# Designing a nanobody against a fatty acid-binding protein 9-like target

The surface this nanobody covers lies on a fatty acid-binding protein 9-like protein from Amniota. It combines a helical region rich in small and hydrophobic side chains with neighboring loops and strands that carry several polar and charged groups.

Target sequence: MVEPFLGTWKLVSSENFEDYMKELGVDTAARSVAGLQKPSITISADGDMVRITTESPLINTEICFKLGEEFDETTADNRKVESIVTLEGGSMIHTQKWLGKETTIKRKIVNGKMVVECTMNHIVSTRIYEKV

Starting nanobody: DVQLVESGGGLVQPGGSLRLSCAYSGSVFNLDSMDWYRQAPGKERELVAGISDFNYAKADSTNYADSVKGRFTISRDSAKNTVYLQMNSLKPEDTAVYYCNADSKPFGVEFDYWGQGTQVTVSS

Computed backbone of the complex, before any changes:
């Protein structure tokens, strides 16, 4: 069920995001800029279409998808990937594949907060959002 | 984080040919384009040829300045991490320092990478 994820969320904590971005191949200056951003994420649904928008002064992205269906995505860090989003055990799992590589963004609700785990190879970043 | 090194420049007679090479390395997974520029003495640096969507899995999208169309060809060999500029039917006005350039815009931050340049001189 996507209902627990719906709404607007603000970043309140971030761990290990620098190392995650480095593993994605993001340049040093870009990592510094991204690390300073405190984005808001809005998740909405209309029928079987889910929309996730990310907003900050420098970063504005939007993806629209149906659960279980692959879609093309240009990521905030400028990768062109094939993506799929699924629900598994109450978690929303977003898998991105490009150039033979893979990263996973797992979203779950814990005590009313959205916990986002970004995994690339053996690097894990945890970012926590609160509902506004 | 991205390094670009040009080679293959030199002196050539009008009508001759040269092939320039640009070896690239580093954080190259999110590059938008790789391009060749040139700068003649006393002139502004100008685009010569480019490859768009450099790290997309699809075929390269190439473009050329009008002054070099039909004479120059940009290509790449991803196994060797190298971009080439084949220059045929060279003219004295092609004399310049040729630079390899790459760019990307991760998180809205523009990155612009340049090599040191290689001299091409077309002269009898």
């Amino acid at each position: 069920m996507v209902e627990p994820f719906l709404g607007t969320w603000k970043l309140v904590s971030s761990e290990n995001f620098e190392d995650y971005m480095k593993e994605l191949g993001v340049d040093t200056a870009a990592r510094s800029v991204a690390g300073l951003q405190k984005p808001s994420i809005t998740i909405s649904a209309d029928g079987d279409m889910v929309r996730i928008t990310t907003e900050s002064p420098l970063i504005n992205t939007e993806i629209c998808f149906k659960l279980g269906e692959e879609f093309d995505e240009t990521t905030a860090d400028n990768r062109k990937v094939e993506s799929i989003v699924t629900l598994e055990g109450g978690s929303m799992i977003h898998t991105q594949k490009w150039l033979g590589k893979e990263t996973t963004i797992k979203r779950k609700i814990v005590n009313g907060k959205m916990v986002v785990e970004c995994t690339m190879n053996h690097i894990v970043s945890t970012r926590i959002y609160e509902k506004v | 984080d991205v390094q670009l090194v040009e080679s293959g420049g030199g002196l050539v007679q009008p009508g001759g040919s040269l092939r320039l090479s640009c070896a690239y390395s580093g954080s190259v997974f999110n590059l938008d384009s790789m391009d060749w520029y040139r700068q003649a003495p006393g002139k502004e640096r100008e685009l010569v040829a480019g490859i768009s969507d450099f790290n997309y899995a699809k075929a390269d999208s190439t473009n050329y300045a009008d002054s070099v169309k039909g004479r120059f060809t940009i290509s790449r060999d991803s196994a060797k991490n190298t971009v080439y500029l084949q220059m045929n039917s060279l003219k004295p006005e092609d004399t310049a320092v040729y630079y390899c350039n790459a760019d990307s815009k991760p998180f809205g931050v523009e990155f612009d990478y340049w090599g040191q340049g290689t001299q091409v001189t077309v002269s009898s």

All structures here are computer models, and every binding outcome is a prediction drawn from them, not a measurement. Residues are numbered sequentially along each chain, not by an antibody scheme. Each step makes one mutation in the parent, the best nanobody so far.

## 1. P to N at position 106

In CDR3, P106 rests against target A30 and D77. With asparagine there, the nanobody is predicted to bind about as well, and the parent stays. N106 touches the same residues, which suggests that this contact does not require a proline ring.

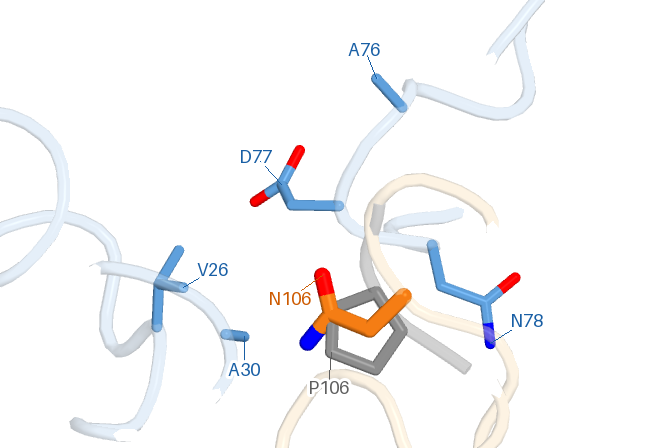
P to N at position 106 near target A30 and D77, with the old side chain gray, the new one orange and target residues blue. In every panel, a dashed line is a polar contact in that particular model; the description keeps to bonds found in a majority of the models.

## 2. N to G at position 55

N55, in CDR2, only grazes target L99. Predicted binding hardly moves with glycine, so the parent is kept. G55 lies just within reach of target K80. Binder D53 and Y56 lose their hold on that lysine, while binder F29 picks up target L99, so the changes may offset each other.

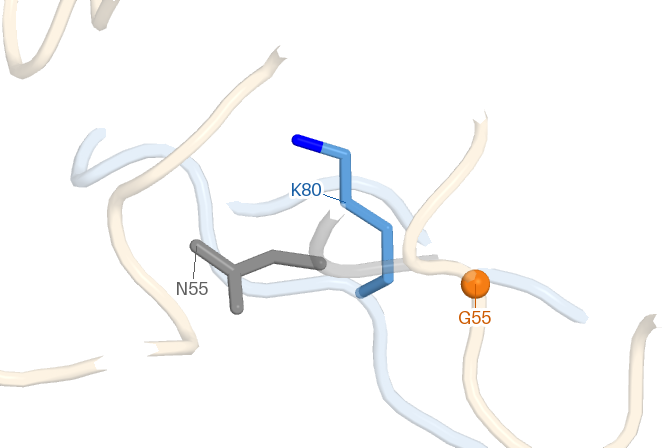
N to G at position 55 near target K80, with the old binder laid onto the new pose.

## 3. S to D at position 27

Binder S27, in CDR1, lightly brushes target G25 and D27. The aspartate variant is predicted to bind worse and is dropped. Its new carboxylate sits close to that of target D27, and repulsion between them is the likely cost. Binder S104 also loses its hydrogen bond to target N78.

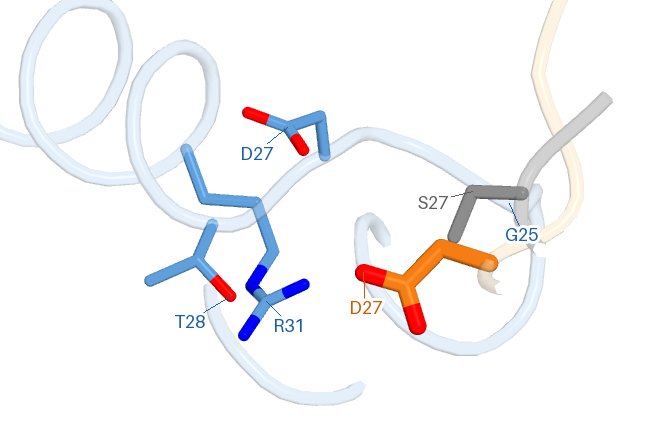
S to D at position 27, beside target G25, D27 and T28.

## 4. V to D at position 109

V109 of CDR3 lies against V33 on a target helix. Aspartate here is predicted to bind far worse, and valine stays. The variant has no reliable modeled pose, so its contacts are unknown. A plausible reason is that a charge pressed against a hydrophobic surface gives up water and finds no partner.

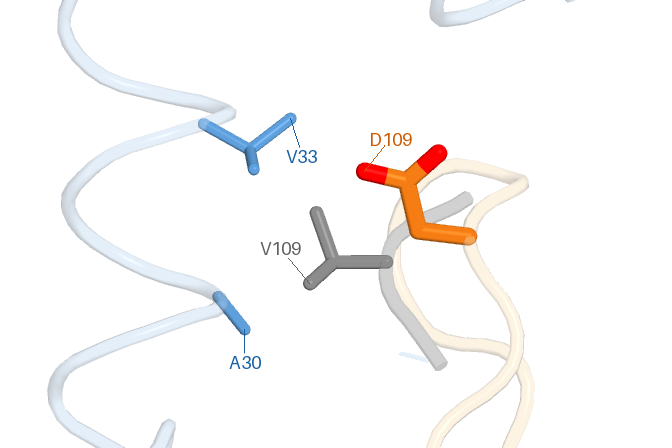
V to D at position 109, next to target A30 and V33.

## 5. S to Y at position 104

S104, also in CDR3, forms a hydrogen bond with target N78. The prediction for tyrosine is worse binding, so the parent is unchanged. The model cannot place this variant with confidence. The ring may be too bulky for a space that suits serine.

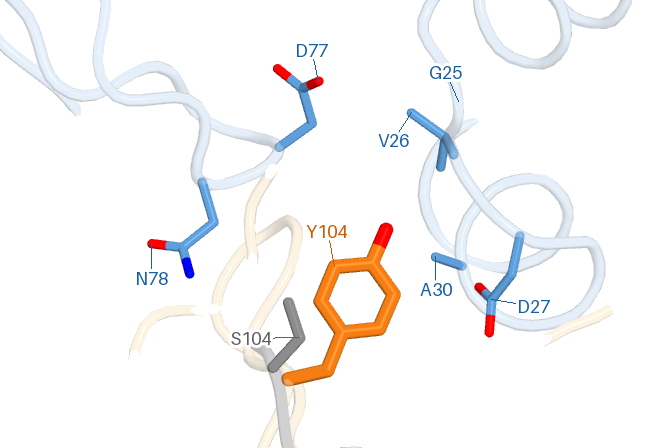
S to Y at position 104, with target V26, D27, D77 and N78 nearby.

## 6. F to W at position 29

F29, in CDR1, leans on target K101. With tryptophan, the nanobody is predicted to bind better, and it becomes the new parent. W29 keeps K101 and also reaches target L24, W98, L99 and M120. The larger ring system probably covers hydrophobic surface that phenylalanine leaves exposed. Binder N55 also gains a hydrogen bond to the target N78 backbone and packs against target K80.

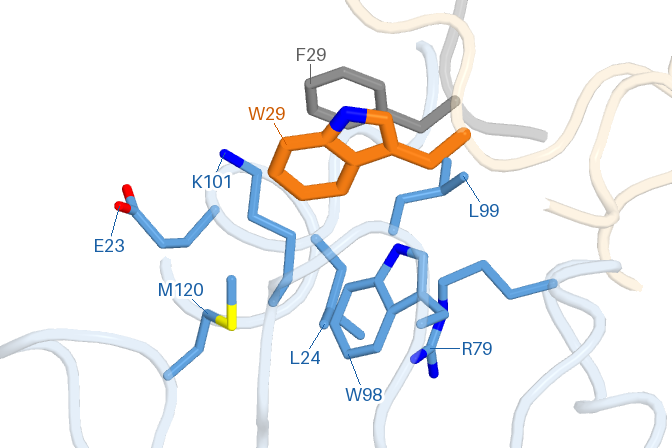
F to W at position 29, among target L24, W98, L99, K101 and M120.

## 7. N to Q at position 30

Binder N30 hydrogen-bonds to the backbone of target D77, packs against target N78, and bonds to N78 through its own backbone. Glutamine is predicted to bind better, and it is carried forward alongside W29.

Q30 retains the backbone bond to N78. It now hydrogen-bonds to target D77 and the target L24 backbone, and packs against target V26 and D77. One extra methylene seems to let the amide bridge two separate stretches of the target chain.

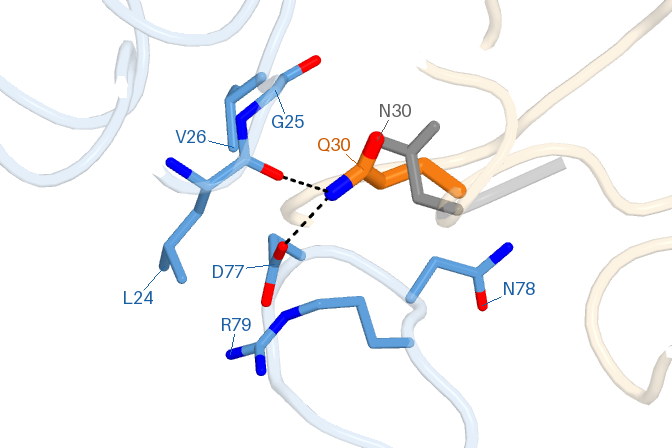
N to Q at position 30, with target L24, V26, D77 and N78.

## 8. F to M at position 111

In the current parent, F111 of CDR3 contacts target A29 and A30. The methionine variant is predicted to bind better and takes over as parent. M111 touches only A29, and binder F107 also loses A30, but the backbone of binder V2 gains a hydrogen bond to target D27. A flexible side chain may let the nanobody's N-terminus settle against the target, though the contacts alone do not establish this.

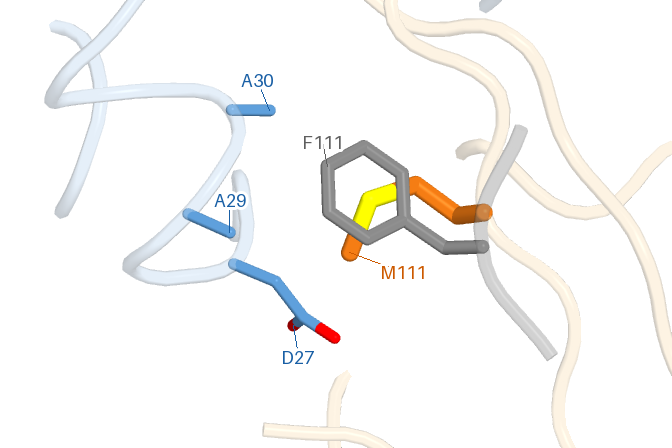
F to M at position 111, beside target D27, A29 and A30.

## 9. M to V at position 111

M111 sits against target A29. Valine in its place is predicted to bind worse, so methionine remains. V111 touches target D27 instead, and the bond from binder V2 to D27 disappears. Contacts also shift in CDR1, where W29 loses target M120. A short, branched side chain may be unable to reach A29 while preserving the surrounding fit.

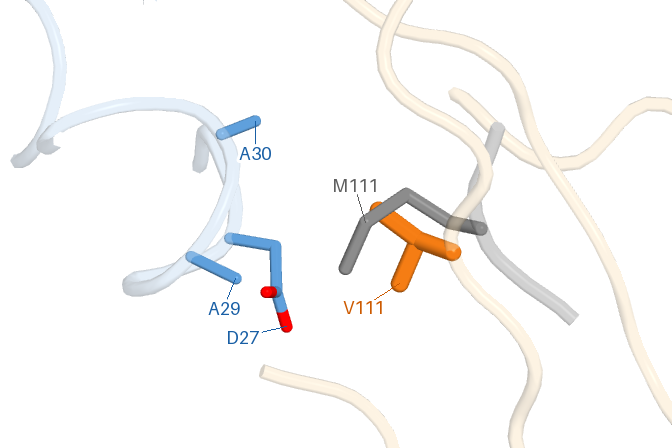
M to V at position 111, shown with target D27, A29 and A30.

## 10. K to R at position 105

K105, in CDR3, makes only glancing contact with target A76 and N78. Arginine leaves predicted binding essentially unchanged and is not adopted. R105 is just as peripheral, so exchanging one long, positive side chain for another probably alters little that the target encounters.

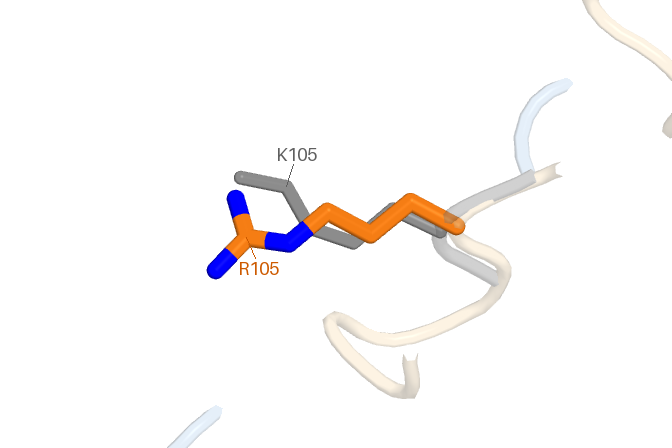
K to R at position 105, with no target residue close enough to be drawn.

## 11. W to F at position 29

Binder W29 now packs against target L24, R79, W98, K101 and M120. Restoring phenylalanine gives a nanobody predicted to bind worse, and tryptophan is retained. F29 touches target R79, W98, L99 and K101 but misses L24 and M120. Together with step 6, this suggests that reaching those hydrophobic residues is what makes the larger ring useful.

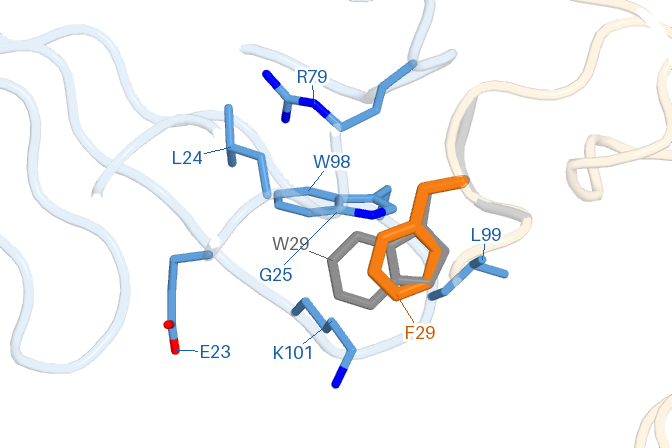
W to F at position 29, with target L24, R79, W98, L99 and K101.

## 12. Y to N at position 113

Y113 of CDR3 hydrogen-bonds to target D27. Asparagine is predicted to bind worse, and the parent stands. N113 has no persistent contact with the target, probably because it is too short to reach the carboxylate. The bonds from binder V2 to target D27 and from binder N55 to the target N78 backbone are lost as well.

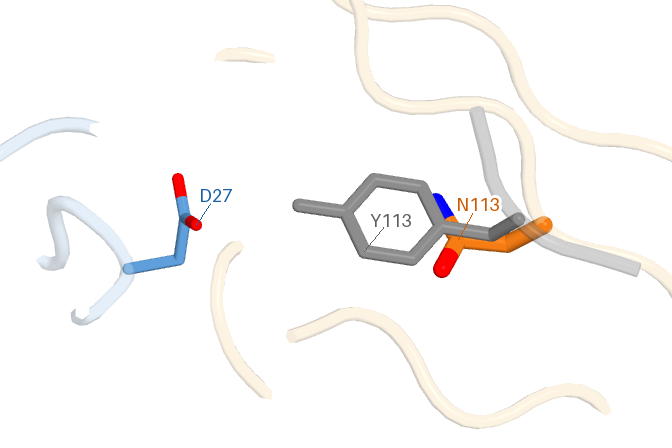
Y to N at position 113, near target D27.

## 13. Y to H at position 56

In CDR2, Y56 lies against target K80. The histidine variant is predicted to bind much like the parent, which is kept. H56 packs against the same lysine, so either ring appears adequate. Binder D32 loses a salt bridge to K80 and binder Q30 loses target V26, with no evident net cost.

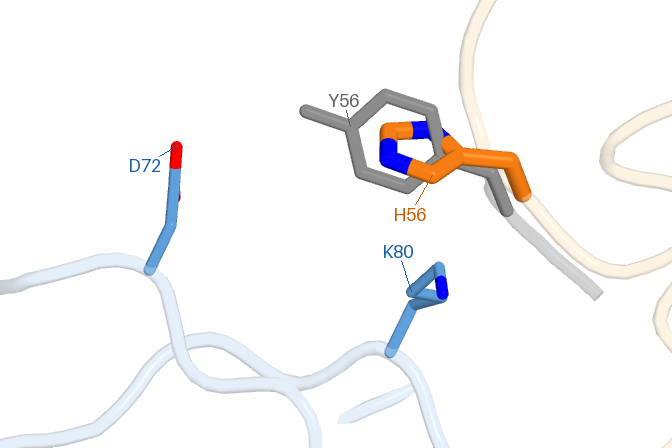
Y to H at position 56, alongside target D72 and K80.

## 14. Y to K at position 113

The parent's Y113 has its hydrogen bond to target D27. With lysine, predicted binding is about level, and tyrosine stays. K113 forms a salt bridge with D27, while binder D32 loses its own with target K80. Read with step 12, this suggests that the position needs a donor long enough to reach D27, whether charged or neutral.

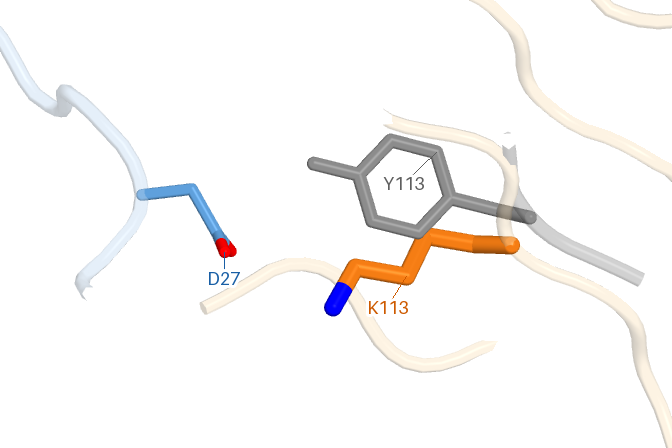
Y to K at position 113, near target D27.

## 15. Q to T at position 30

Binder Q30 links the target L24 backbone to target D77, packs against V26, and has a backbone bond to N78. Threonine is predicted to bind far worse and is discarded. T30 keeps that backbone bond and packs against N78, but no longer touches L24, V26 or D77. It is polar, yet apparently too short to span the gap. Binder V2 also loses target D27, and binder W29 loses target M120.

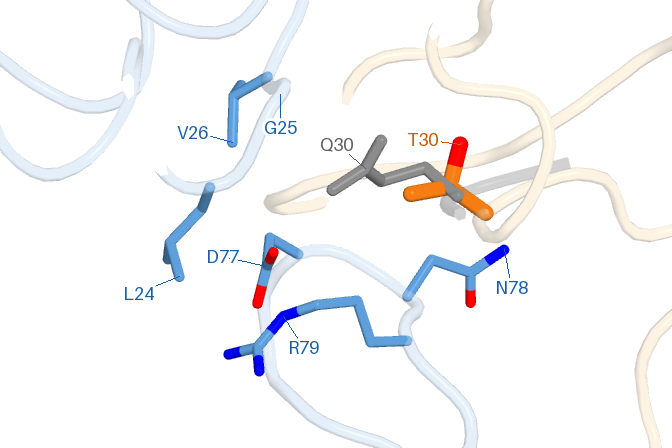
Q to T at position 30, with target L24, V26, D77 and N78.

## 16. Q to I at position 30

The parent's Q30 contacts target L24, V26, D77 and N78. For isoleucine, the prediction is far worse binding, so glutamine remains. Like threonine, I30 contacts only N78, and the same V2 and W29 contacts vanish, along with a bond from binder D1 to target T28. Both replacements branch close to the backbone and lack an amide. Across the residues tried here, reach and hydrogen bonding together seem to matter.

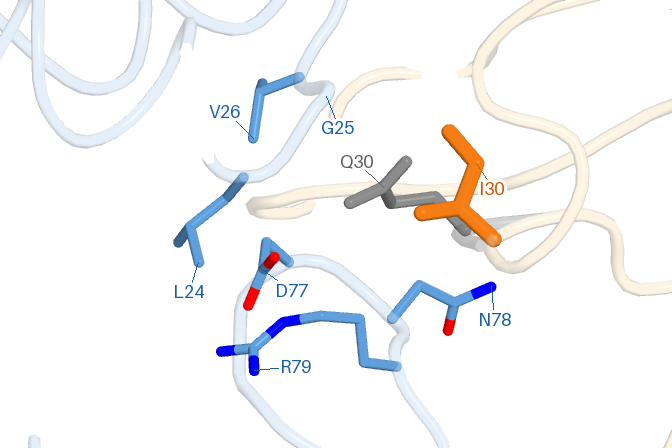
Q to I at position 30, shown with target L24, V26, D77 and N78.

## 17. F to S at position 107

F107 of CDR3 nestles among target M21, V26, A34, I59, A76 and D77, with its backbone hydrogen-bonded to that of A76. The serine variant is predicted to bind far worse and is not kept. No dependable pose emerges for it. Removing the ring probably empties a largely hydrophobic pocket that anchors the loop.

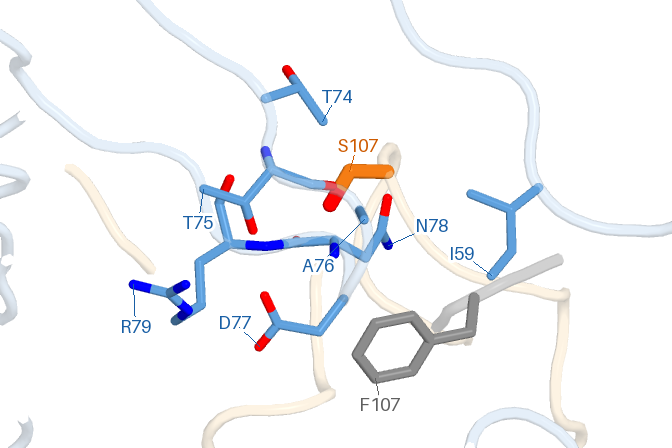
F to S at position 107 near target I59, A76 and D77, with the variant laid onto the earlier design's pose.

## The resulting design

The best design is the one made in step 8. It carries F to W at position 29, N to Q at position 30 and F to M at position 111. It is predicted to bind far better than the starting nanobody, and its interface is modeled with confidence.

Final nanobody: DVQLVESGGGLVQPGGSLRLSCAYSGSVWQLDSMDWYRQAPGKERELVAGISDFNYAKADSTNYADSVKGRFTISRDSAKNTVYLQMNSLKPEDTAVYYCNADSKPFGVEMDYWGQGTQVTVSS

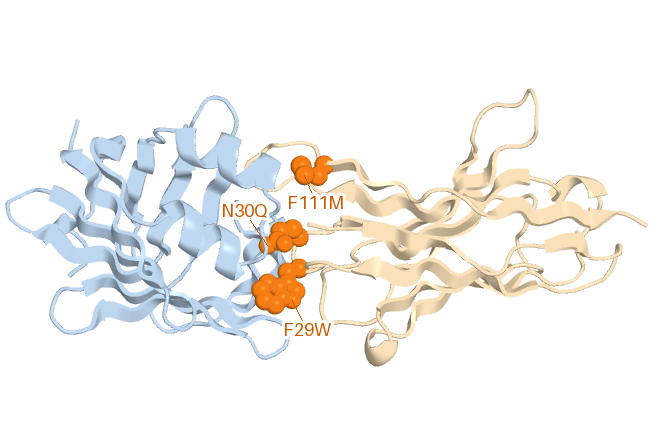
The whole final complex, with the target pale blue, the binder pale orange and side chains that differ from the start as orange spheres.

## What this target wants from a binder

The predictions favor large aromatic residues at two binder positions: phenylalanine at 107, in the pocket around target M21, V26 and I59, and tryptophan at 29, reaching target L24, W98 and M120. At binder position 30 they favor glutamine, whose long amide side chain joins the target L24 backbone to D77.

Along the target helix, the models prefer hydrophobic valine at binder 109, against V33, and flexible methionine at binder 111, against A29. Target D27 is best met by a long hydrogen-bond donor at binder 113, either tyrosine or lysine. Binder positions 55, 56, 105 and 106 tolerate the one replacement tried at each, with no predicted gain.

The predictions argue against aspartate at binder 27 or 109, which face an acidic and a hydrophobic part of the target, respectively. They also disfavor a bulky ring at 104, side chains branched near the backbone at 30 or 111, and smaller residues that give up the packing or reach of positions 29, 107 and 113.